Interviewer: The starting design is a nanobody against a eukaryotic glutaredoxin domain-containing protein.

The target sequence: MVFSKSYCPYCKATKTLLRDMNATFEVYELDKESDGSAIQDALEEISNQRTVPNVFIGQKHIGGNSDLQALKKTALPGMLQKANAL

The starting nanobody: QVQLVESGGGLVQPGGSLRLSCVDSRSIEDAVLMNWYRQAPGKERELVAALILESLPLYADSVKGRFTISRDNAKNTVYLQMRDLKPEDTAVYYCNLVRRGRTEGSPWGQGTQVTVSS

Predicted structure:
Amino acid sequence: MVFSKSYCPYCKATKTLLRDMNATFEVYELDKESDGSAIQDALEEISNQRTVPNVFIGQKHIGGNSDLQALKKTALPGMLQKANAL
Amino acid sequence: QVQLVESGGGLVQPGGSLRLSCVDSRSIEDAVLMNWYRQAPGKERELVAALILESLPLYADSVKGRFTISRDNAKNTVYLQMRDLKPEDTAVYYCNLVRRGRTEGSPWGQGTQVTVSS
Repeated sequence: MVFSKSYCPYCKATKTLLRDMNATFEVYELDKESDGSAIQDALEEISNQRTVPNVFIGQKHIGGNSDLQALKKTALPGMLQKANAL
Repeated sequence: QVQLVESGGGLVQPGGSLRLSCVDSRSIEDAVLMNWYRQAPGKERELVAALILESLPLYADSVKGRFTISRDNAKNTVYLQMRDLKPEDTAVYYCNLVRRGRTEGSPWGQGTQVTVSS
């Protein structure tokens, strides 16, 4: 799951990475939905991250684009496979 | 009137279990965010569990591994299964829903009291 804003370059980079790995993932564009701010508030309180992209794999909080990019050659493929996203 | 009704609280011993229910008079299928909060005396209301977009349950660190949030759309009910209860879990528990396209959650209900005491 990727919580995103449609205009955000880091959100685009995150989607591109996951797409290039052929991962199955869902995207919620917080800026396109009037409920987006309420979801972002809950994410901030529970995950300690308000920023986008905000990435969860298998219900585990991964973080933002830099966190995801840092994992791409190490743990990320295994996390995606365990979550049935590959 | 839309109104959420919390129930299932009570007095339990440490280590006990309770399942809280939150019933909506309308369908919950369009809820994008389902929250359980709690408020202990003299403290601010805190978010303890959230179910985001039907599939992402998240928990506060203080309850992780002990509480489980779930939904039953057929009964218009959100559940909070609490296990291994501790005295610090003593609070009034409230549910709140944010429906698709809404900027604000539902009005607060009366809550349900959970008391954990030996």

How does it sit?

Designer: The structures and the direction of every binding change are computed, with no measurement to confirm them. Numbering is sequential along each chain, not by an antibody scheme.

The binder's CDR2 lays Ile52, Leu53, Leu56 and Leu58 across a hydrophobic patch formed by target Met1, Phe3, Tyr28, Leu43, Ile46 and Phe56. Val32 and Leu33 of CDR1, framework Leu47 and CDR3 Val98 line the target helix from Asp35 to Ile46. CDR3 also reaches target Ser34.

Interviewer: Is the first trial, L33Y+T103D, a gain or a loss for binding?

Designer: A large predicted loss. Binder Leu33 rests on target Ala38, Ile39 and Ala42, and Thr103 on target Ser34. The variant cannot be placed reliably, so there are no new contacts to show which mutation is responsible.

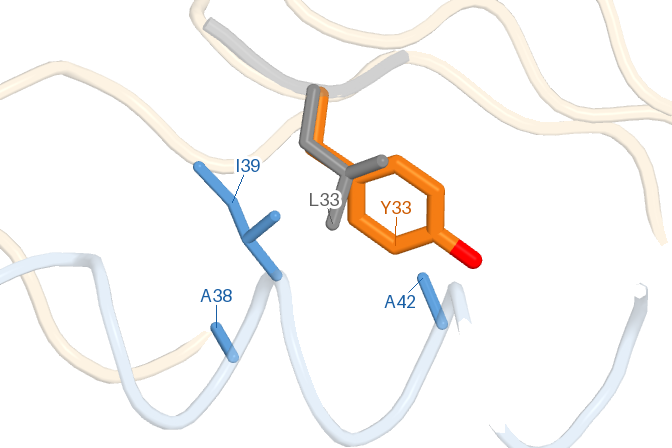
L33Y beside target Ala38, Ile39 and Ala42, with the old side chain gray, the new one orange and target residues blue. The close-ups each come from a single predicted structure, whose polar contacts are dashed; a bond that most other predictions lack is treated as absent in the text.

Interviewer: Is V32T+Y59N a neutral change?

Designer: No, it's predicted to be beneficial, and both mutations enter the parent sequence. Binder Val32 lies against target Asp35 and Ile39, whereas the similarly sized threonine hydrogen-bonds to Asp35. A hydroxyl suits that carboxylate, which may outweigh binder Gly101 losing its backbone bonds to target Ser34 and Asp35. Binder position 59 only grazes target Ile46 either way, though neither mutation is tested alone.

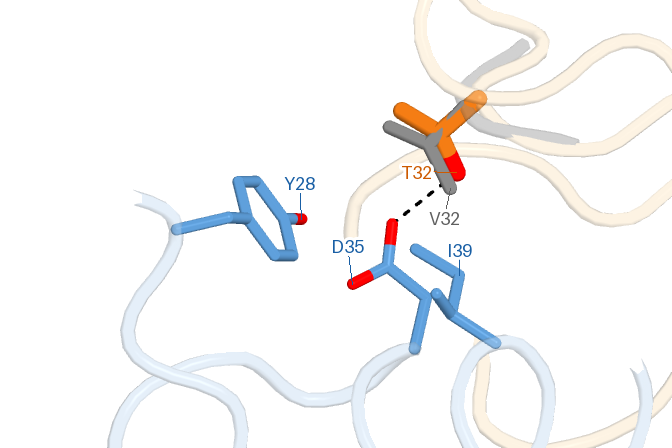
V32T with target Tyr28, Asp35 and Ile39.

Interviewer: Does P57Y+T103S bind more tightly or more loosely than the parent sequence?

Designer: More tightly, by prediction, and both are kept. Binder Pro57 leans on target Gln59, while Tyr57 makes a backbone hydrogen bond to it. Proline lacks an amide hydrogen, so replacing it may be what matters. Binder Ser103 only brushes target Ser34 and Ala38, and its share is unknown.

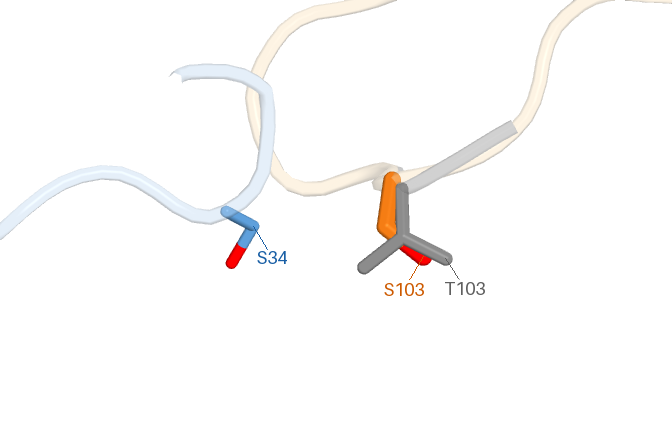
T103S beside target Ser34.

Interviewer: Would you call L33E+R99Q a gain or a loss?

Designer: A large computed loss. Binder Glu33 still meets target Ile39 and hydrogen-bonds to its backbone, but gives up leucine's contacts with target Ala38 and Ala42. A charge on that nonpolar surface is probably costly. Binder position 99 stays at the fringe of target Asp35.

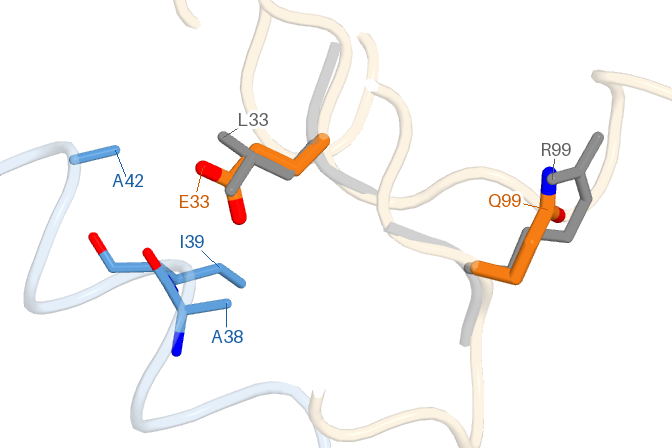
L33E+R99Q with target Ala38, Ile39 and Ala42.

Interviewer: Is L58V+S103N neutral for binding?

Designer: No, it's modelled as detrimental. Binder Leu58 spans target Ile46 and Phe56, while the shorter valine reaches only Ile46. Binder Asn103 skims the start of the target helix, and Leu53 gains contact with target Ile39, apparently without compensating.

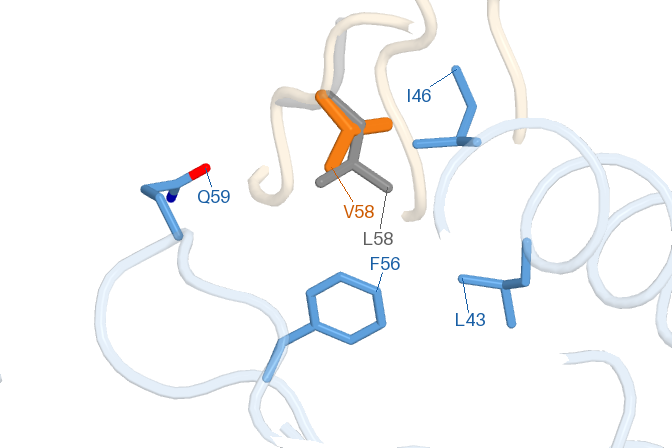
L58V among target Leu43, Ile46, Phe56 and Gln59.

Interviewer: Does S55T+L58V bind more tightly or more loosely?

Designer: More loosely, in the prediction. Binder Thr55 keeps serine's backbone bond to target Gln59, and target Ile39 trades binder Ile52 for Leu53. Val58 again misses target Phe56. Two losses sharing that mutation suggest leucine's reach matters.

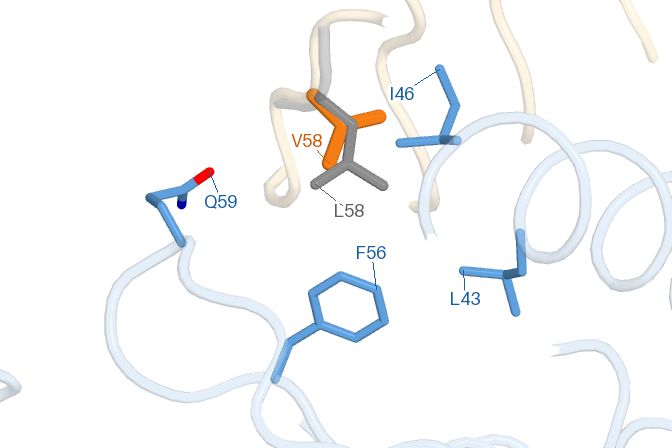
L58V with target Leu43, Ile46, Phe56 and Gln59.

Interviewer: Is I52P+L56M a gain or a loss?

Designer: A large predicted loss, with no dependable model of the complex. In the parent sequence, Ile52 covers target Phe3, Ile39 and Leu43, and Leu56 covers target Phe3, Phe56 and Gln59. Proline might distort CDR2, but methionine could also fit poorly.

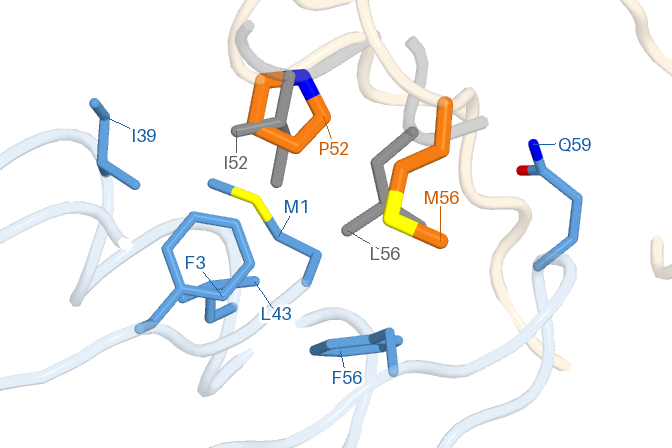
I52P+L56M with target Met1, Phe3, Ile39, Leu43, Phe56 and Gln59.

Interviewer: Is T32V+Y57I+R102Q neutral?

Designer: No, it's computed to be detrimental. Binder Val32 trades the hydrogen bond to target Asp35 for nonpolar contact, and Gln102 loses Arg102's backbone bond to that same residue. Binder Ile57 keeps the bond to target Gln59, and Gly101 regains its original bonds. The result fits a preference for Thr32 without isolating it.

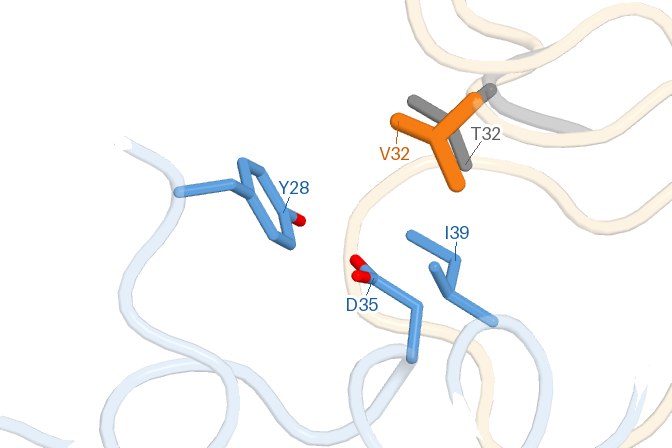
T32V with target Tyr28, Asp35 and Ile39.

Interviewer: Is N35H+S55T+R100N tighter or looser than the parent sequence?

Designer: Far looser, as modelled. Binder His35 loses a faint contact with target Ala42, Thr55 keeps the bond to target Gln59, and Asn100 remains peripheral. Binder Arg102 also loses its backbone bond to target Asp35, but these changes hardly explain so large a drop.

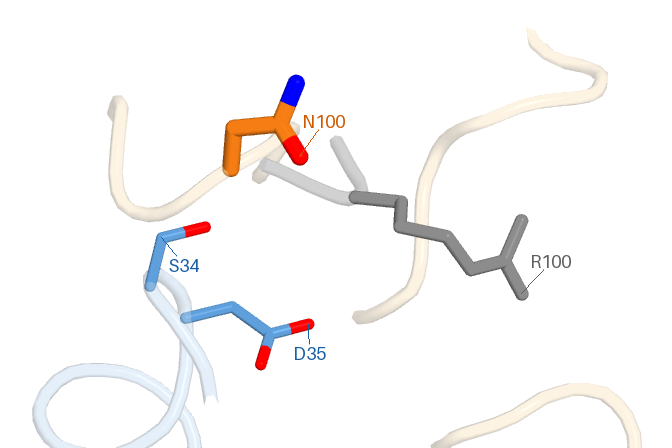
R100N near target Ser34 and Asp35.

Interviewer: Is A50V+N59Y+S106T a gain or a loss?

Designer: A predicted gain, and all three carry forward. Binder Ala50 scarcely reaches target Ile46, while valine sits firmly against it, plausibly filling a hydrophobic gap. The binder's restored Tyr59 only grazes that residue, and Thr106 has no lasting contact. Val50 is the likeliest contributor, though that is an inference.

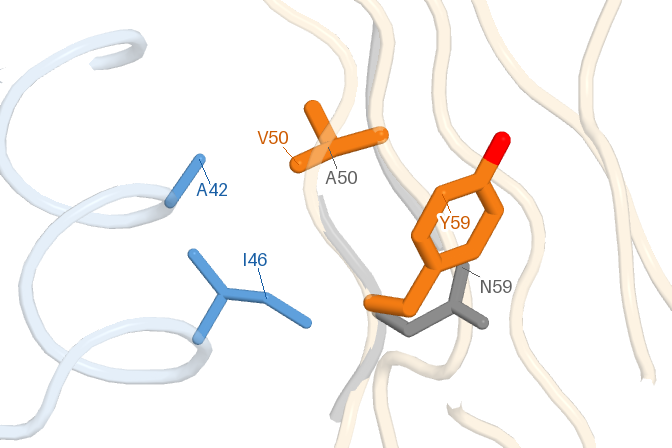
A50V+N59Y with target Ala42 and Ile46.

Interviewer: Is T32F+V98L+S103K a neutral change?

Designer: No, it's predicted to be strongly detrimental. Binder Phe32 covers target Asp35, Ala38 and Ile39 but forfeits the hydrogen bond. Leu98 loosens from target Ala38, and Lys103 finds no steady partner. Binder Leu53 also leaves target Met1 and Phe3, and Arg102 loses its backbone bond, suggesting that added bulk shifts the binder.

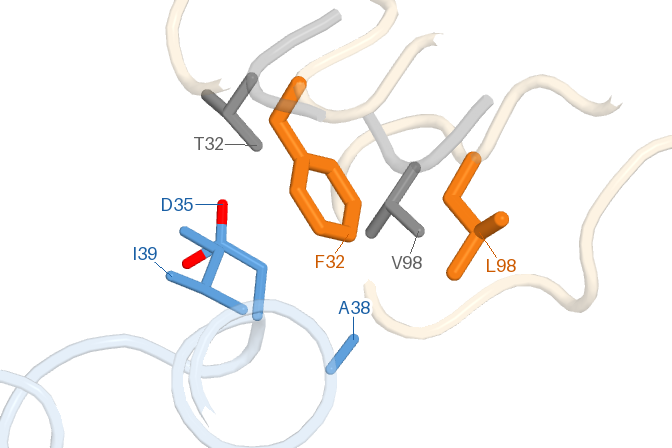
T32F+V98L with target Asp35, Ala38 and Ile39.

Interviewer: Does E54G+R102Q bind more tightly or more loosely?

Designer: More loosely, by computation, and the contacts don't say why. Binder position 54 has no stable target contact either way, and Gln102 keeps the backbone bond to target Asp35. Glycine might make CDR2 too flexible.

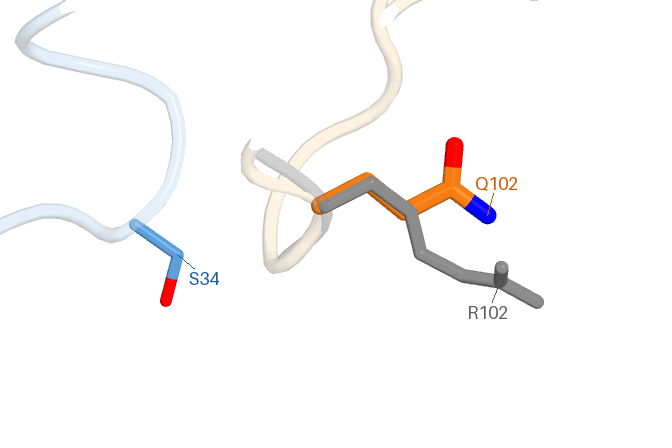
R102Q beside target Ser34.

Interviewer: Is L53I+R99H a gain or a loss?

Designer: A predicted loss. Binder Leu53 touches target Met1, Phe3 and Tyr28, but isoleucine, which branches closer to the backbone, misses Phe3. Binder His99, like arginine, only skims target Asp35. Shape at position 53 seems to count, beyond hydrophobicity.

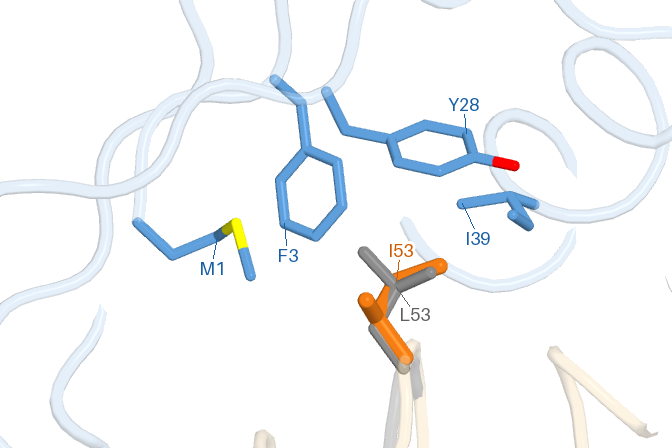
L53I with target Met1, Phe3, Tyr28 and Ile39.

Interviewer: Is M34L+R102Q neutral?

Designer: Yes, about neutral in the prediction, so the parent sequence stays. Binder position 34 makes no lasting target contact, and Gln102 preserves the bond to target Asp35. That bond joins two backbones, so it need not depend on arginine.

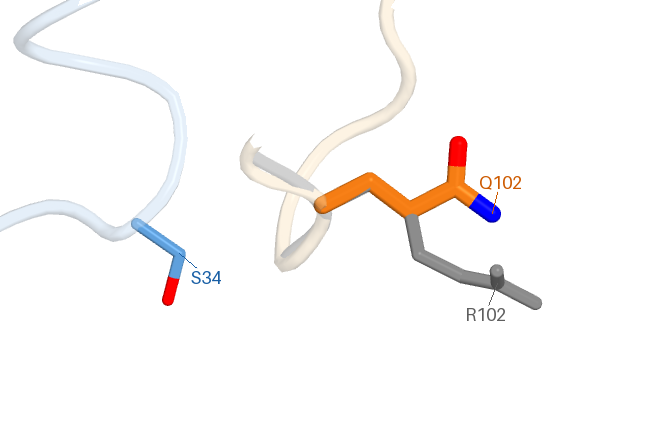
R102Q near target Ser34.

Interviewer: Is M34L+R102Q+E104R tighter or looser?

Designer: Neither; it's expected to bind about as well, and isn't kept. Binder positions 34 and 102 behave as in the previous trial. Neither Glu104 nor Arg104 steadily engages the target, which probably explains why reversing the charge matters little.

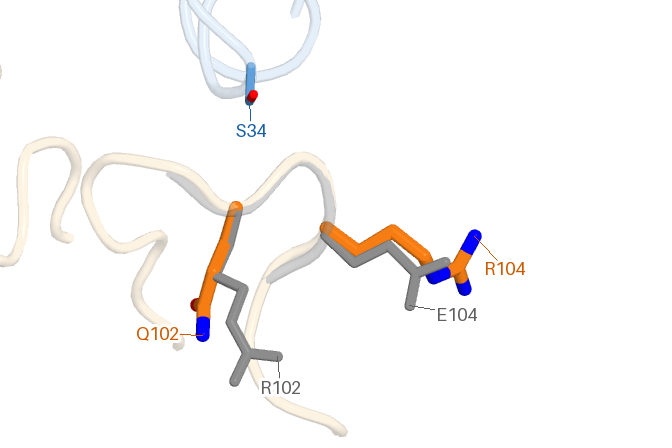
R102Q+E104R with target Ser34.

Interviewer: Is I52F+R102G a gain or a loss?

Designer: A large modelled loss. Binder Phe52 gains target Met1 and Tyr28 but leaves Leu43, while Gly102 loses the bond to target Asp35. Binder Leu33 comes off target Ala38 and Ala42, and Leu53 off target Met1. Binder Arg100 gains a hydrogen bond to target Tyr28 and a salt bridge with target Glu33, apparently not enough. The ring may be pushing its neighbors out of place.

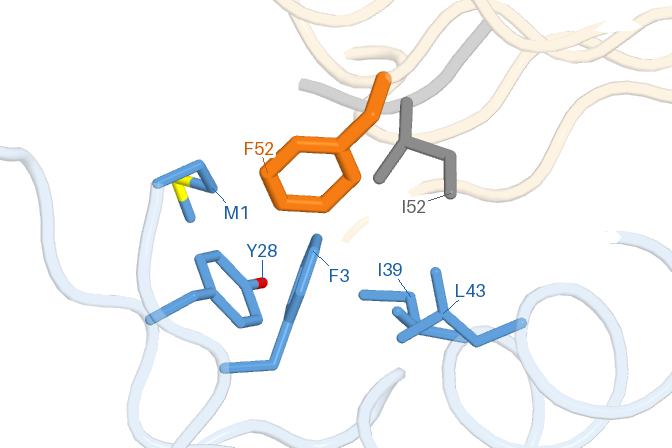
I52F among target Met1, Phe3, Tyr28, Ile39 and Leu43.

Interviewer: Is L53I+G101P neutral for binding?

Designer: No, it's computed to be strongly detrimental. Binder Ile53 again misses target Phe3. Pro101 brushes target Ser34 as glycine does, but binder Arg102 loses its backbone bond while Arg100 engages target Tyr28, Glu33 and Asp35. Proline may reshape CDR3, adding to the cost in CDR2.

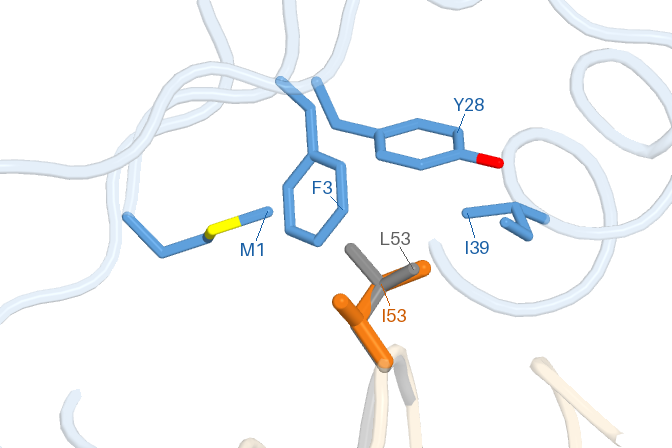
L53I beside target Met1, Phe3, Tyr28 and Ile39.

Interviewer: Does R99K+S103Y bind more tightly or more loosely?

Designer: More loosely, by prediction. Binder Lys99 stays marginal to target Asp35, and Tyr103 makes fuller contact with target Ser34 than serine does, so the contacts leave the loss unexplained.

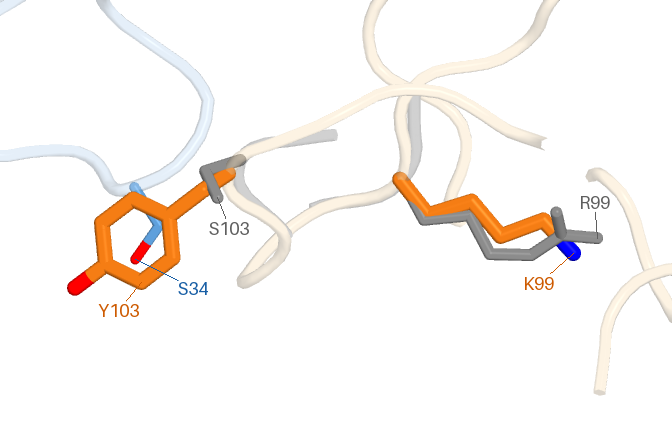
R99K+S103Y with target Ser34.

Interviewer: Which design is best overall?

Designer: The one carrying V32T+A50V+P57Y+T103S+S106T, with position 59 back at its original tyrosine. It is predicted to bind far better than the start, with a confidently modelled interface.

Its sequence: QVQLVESGGGLVQPGGSLRLSCVDSRSIEDATLMNWYRQAPGKERELVAVLILESLYLYADSVKGRFTISRDNAKNTVYLQMRDLKPEDTAVYYCNLVRRGRSEGTPWGQGTQVTVSS

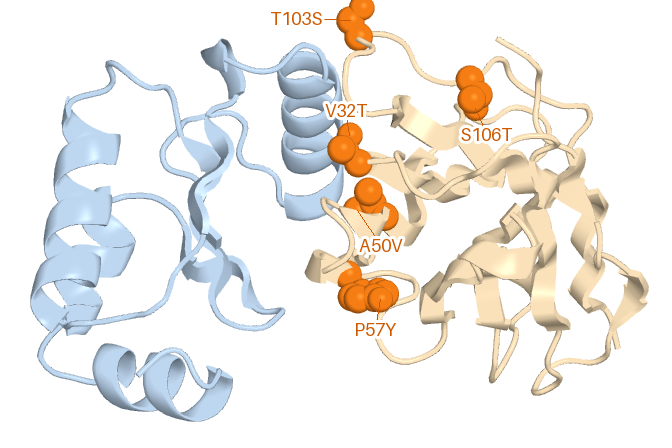
The final complex, with the target pale blue, the binder pale orange and side chains that differ from the start as orange spheres.

Interviewer: What does this target want from a binder?

Designer: The predictions favor closely fitted aliphatic side chains. Binder Leu33, Leu47, Val50 and Val98 line the target helix between Ala38 and Ile46. Binder Ile52, Leu53, Leu56 and Leu58 cover the patch around target Phe3 and Phe56.

At the edges they favor hydrogen bonds: a small hydroxyl side chain at binder position 32 and the backbone of 102 for target Asp35, the backbones of 55 and 57 for target Gln59, and that of 47 for target Glu45. Binder position 104 appears to accept either charge.

Because mutations come in groups, the warnings are inferences. In the binder, the predictions disfavor a charge or ring at 33, phenylalanine at 32 or 52, altered branching at 53, a shorter side chain at 58, and proline at 52, 57 or 101. New contacts, even a salt bridge, are not expected to repay disturbing the hydrophobic fit.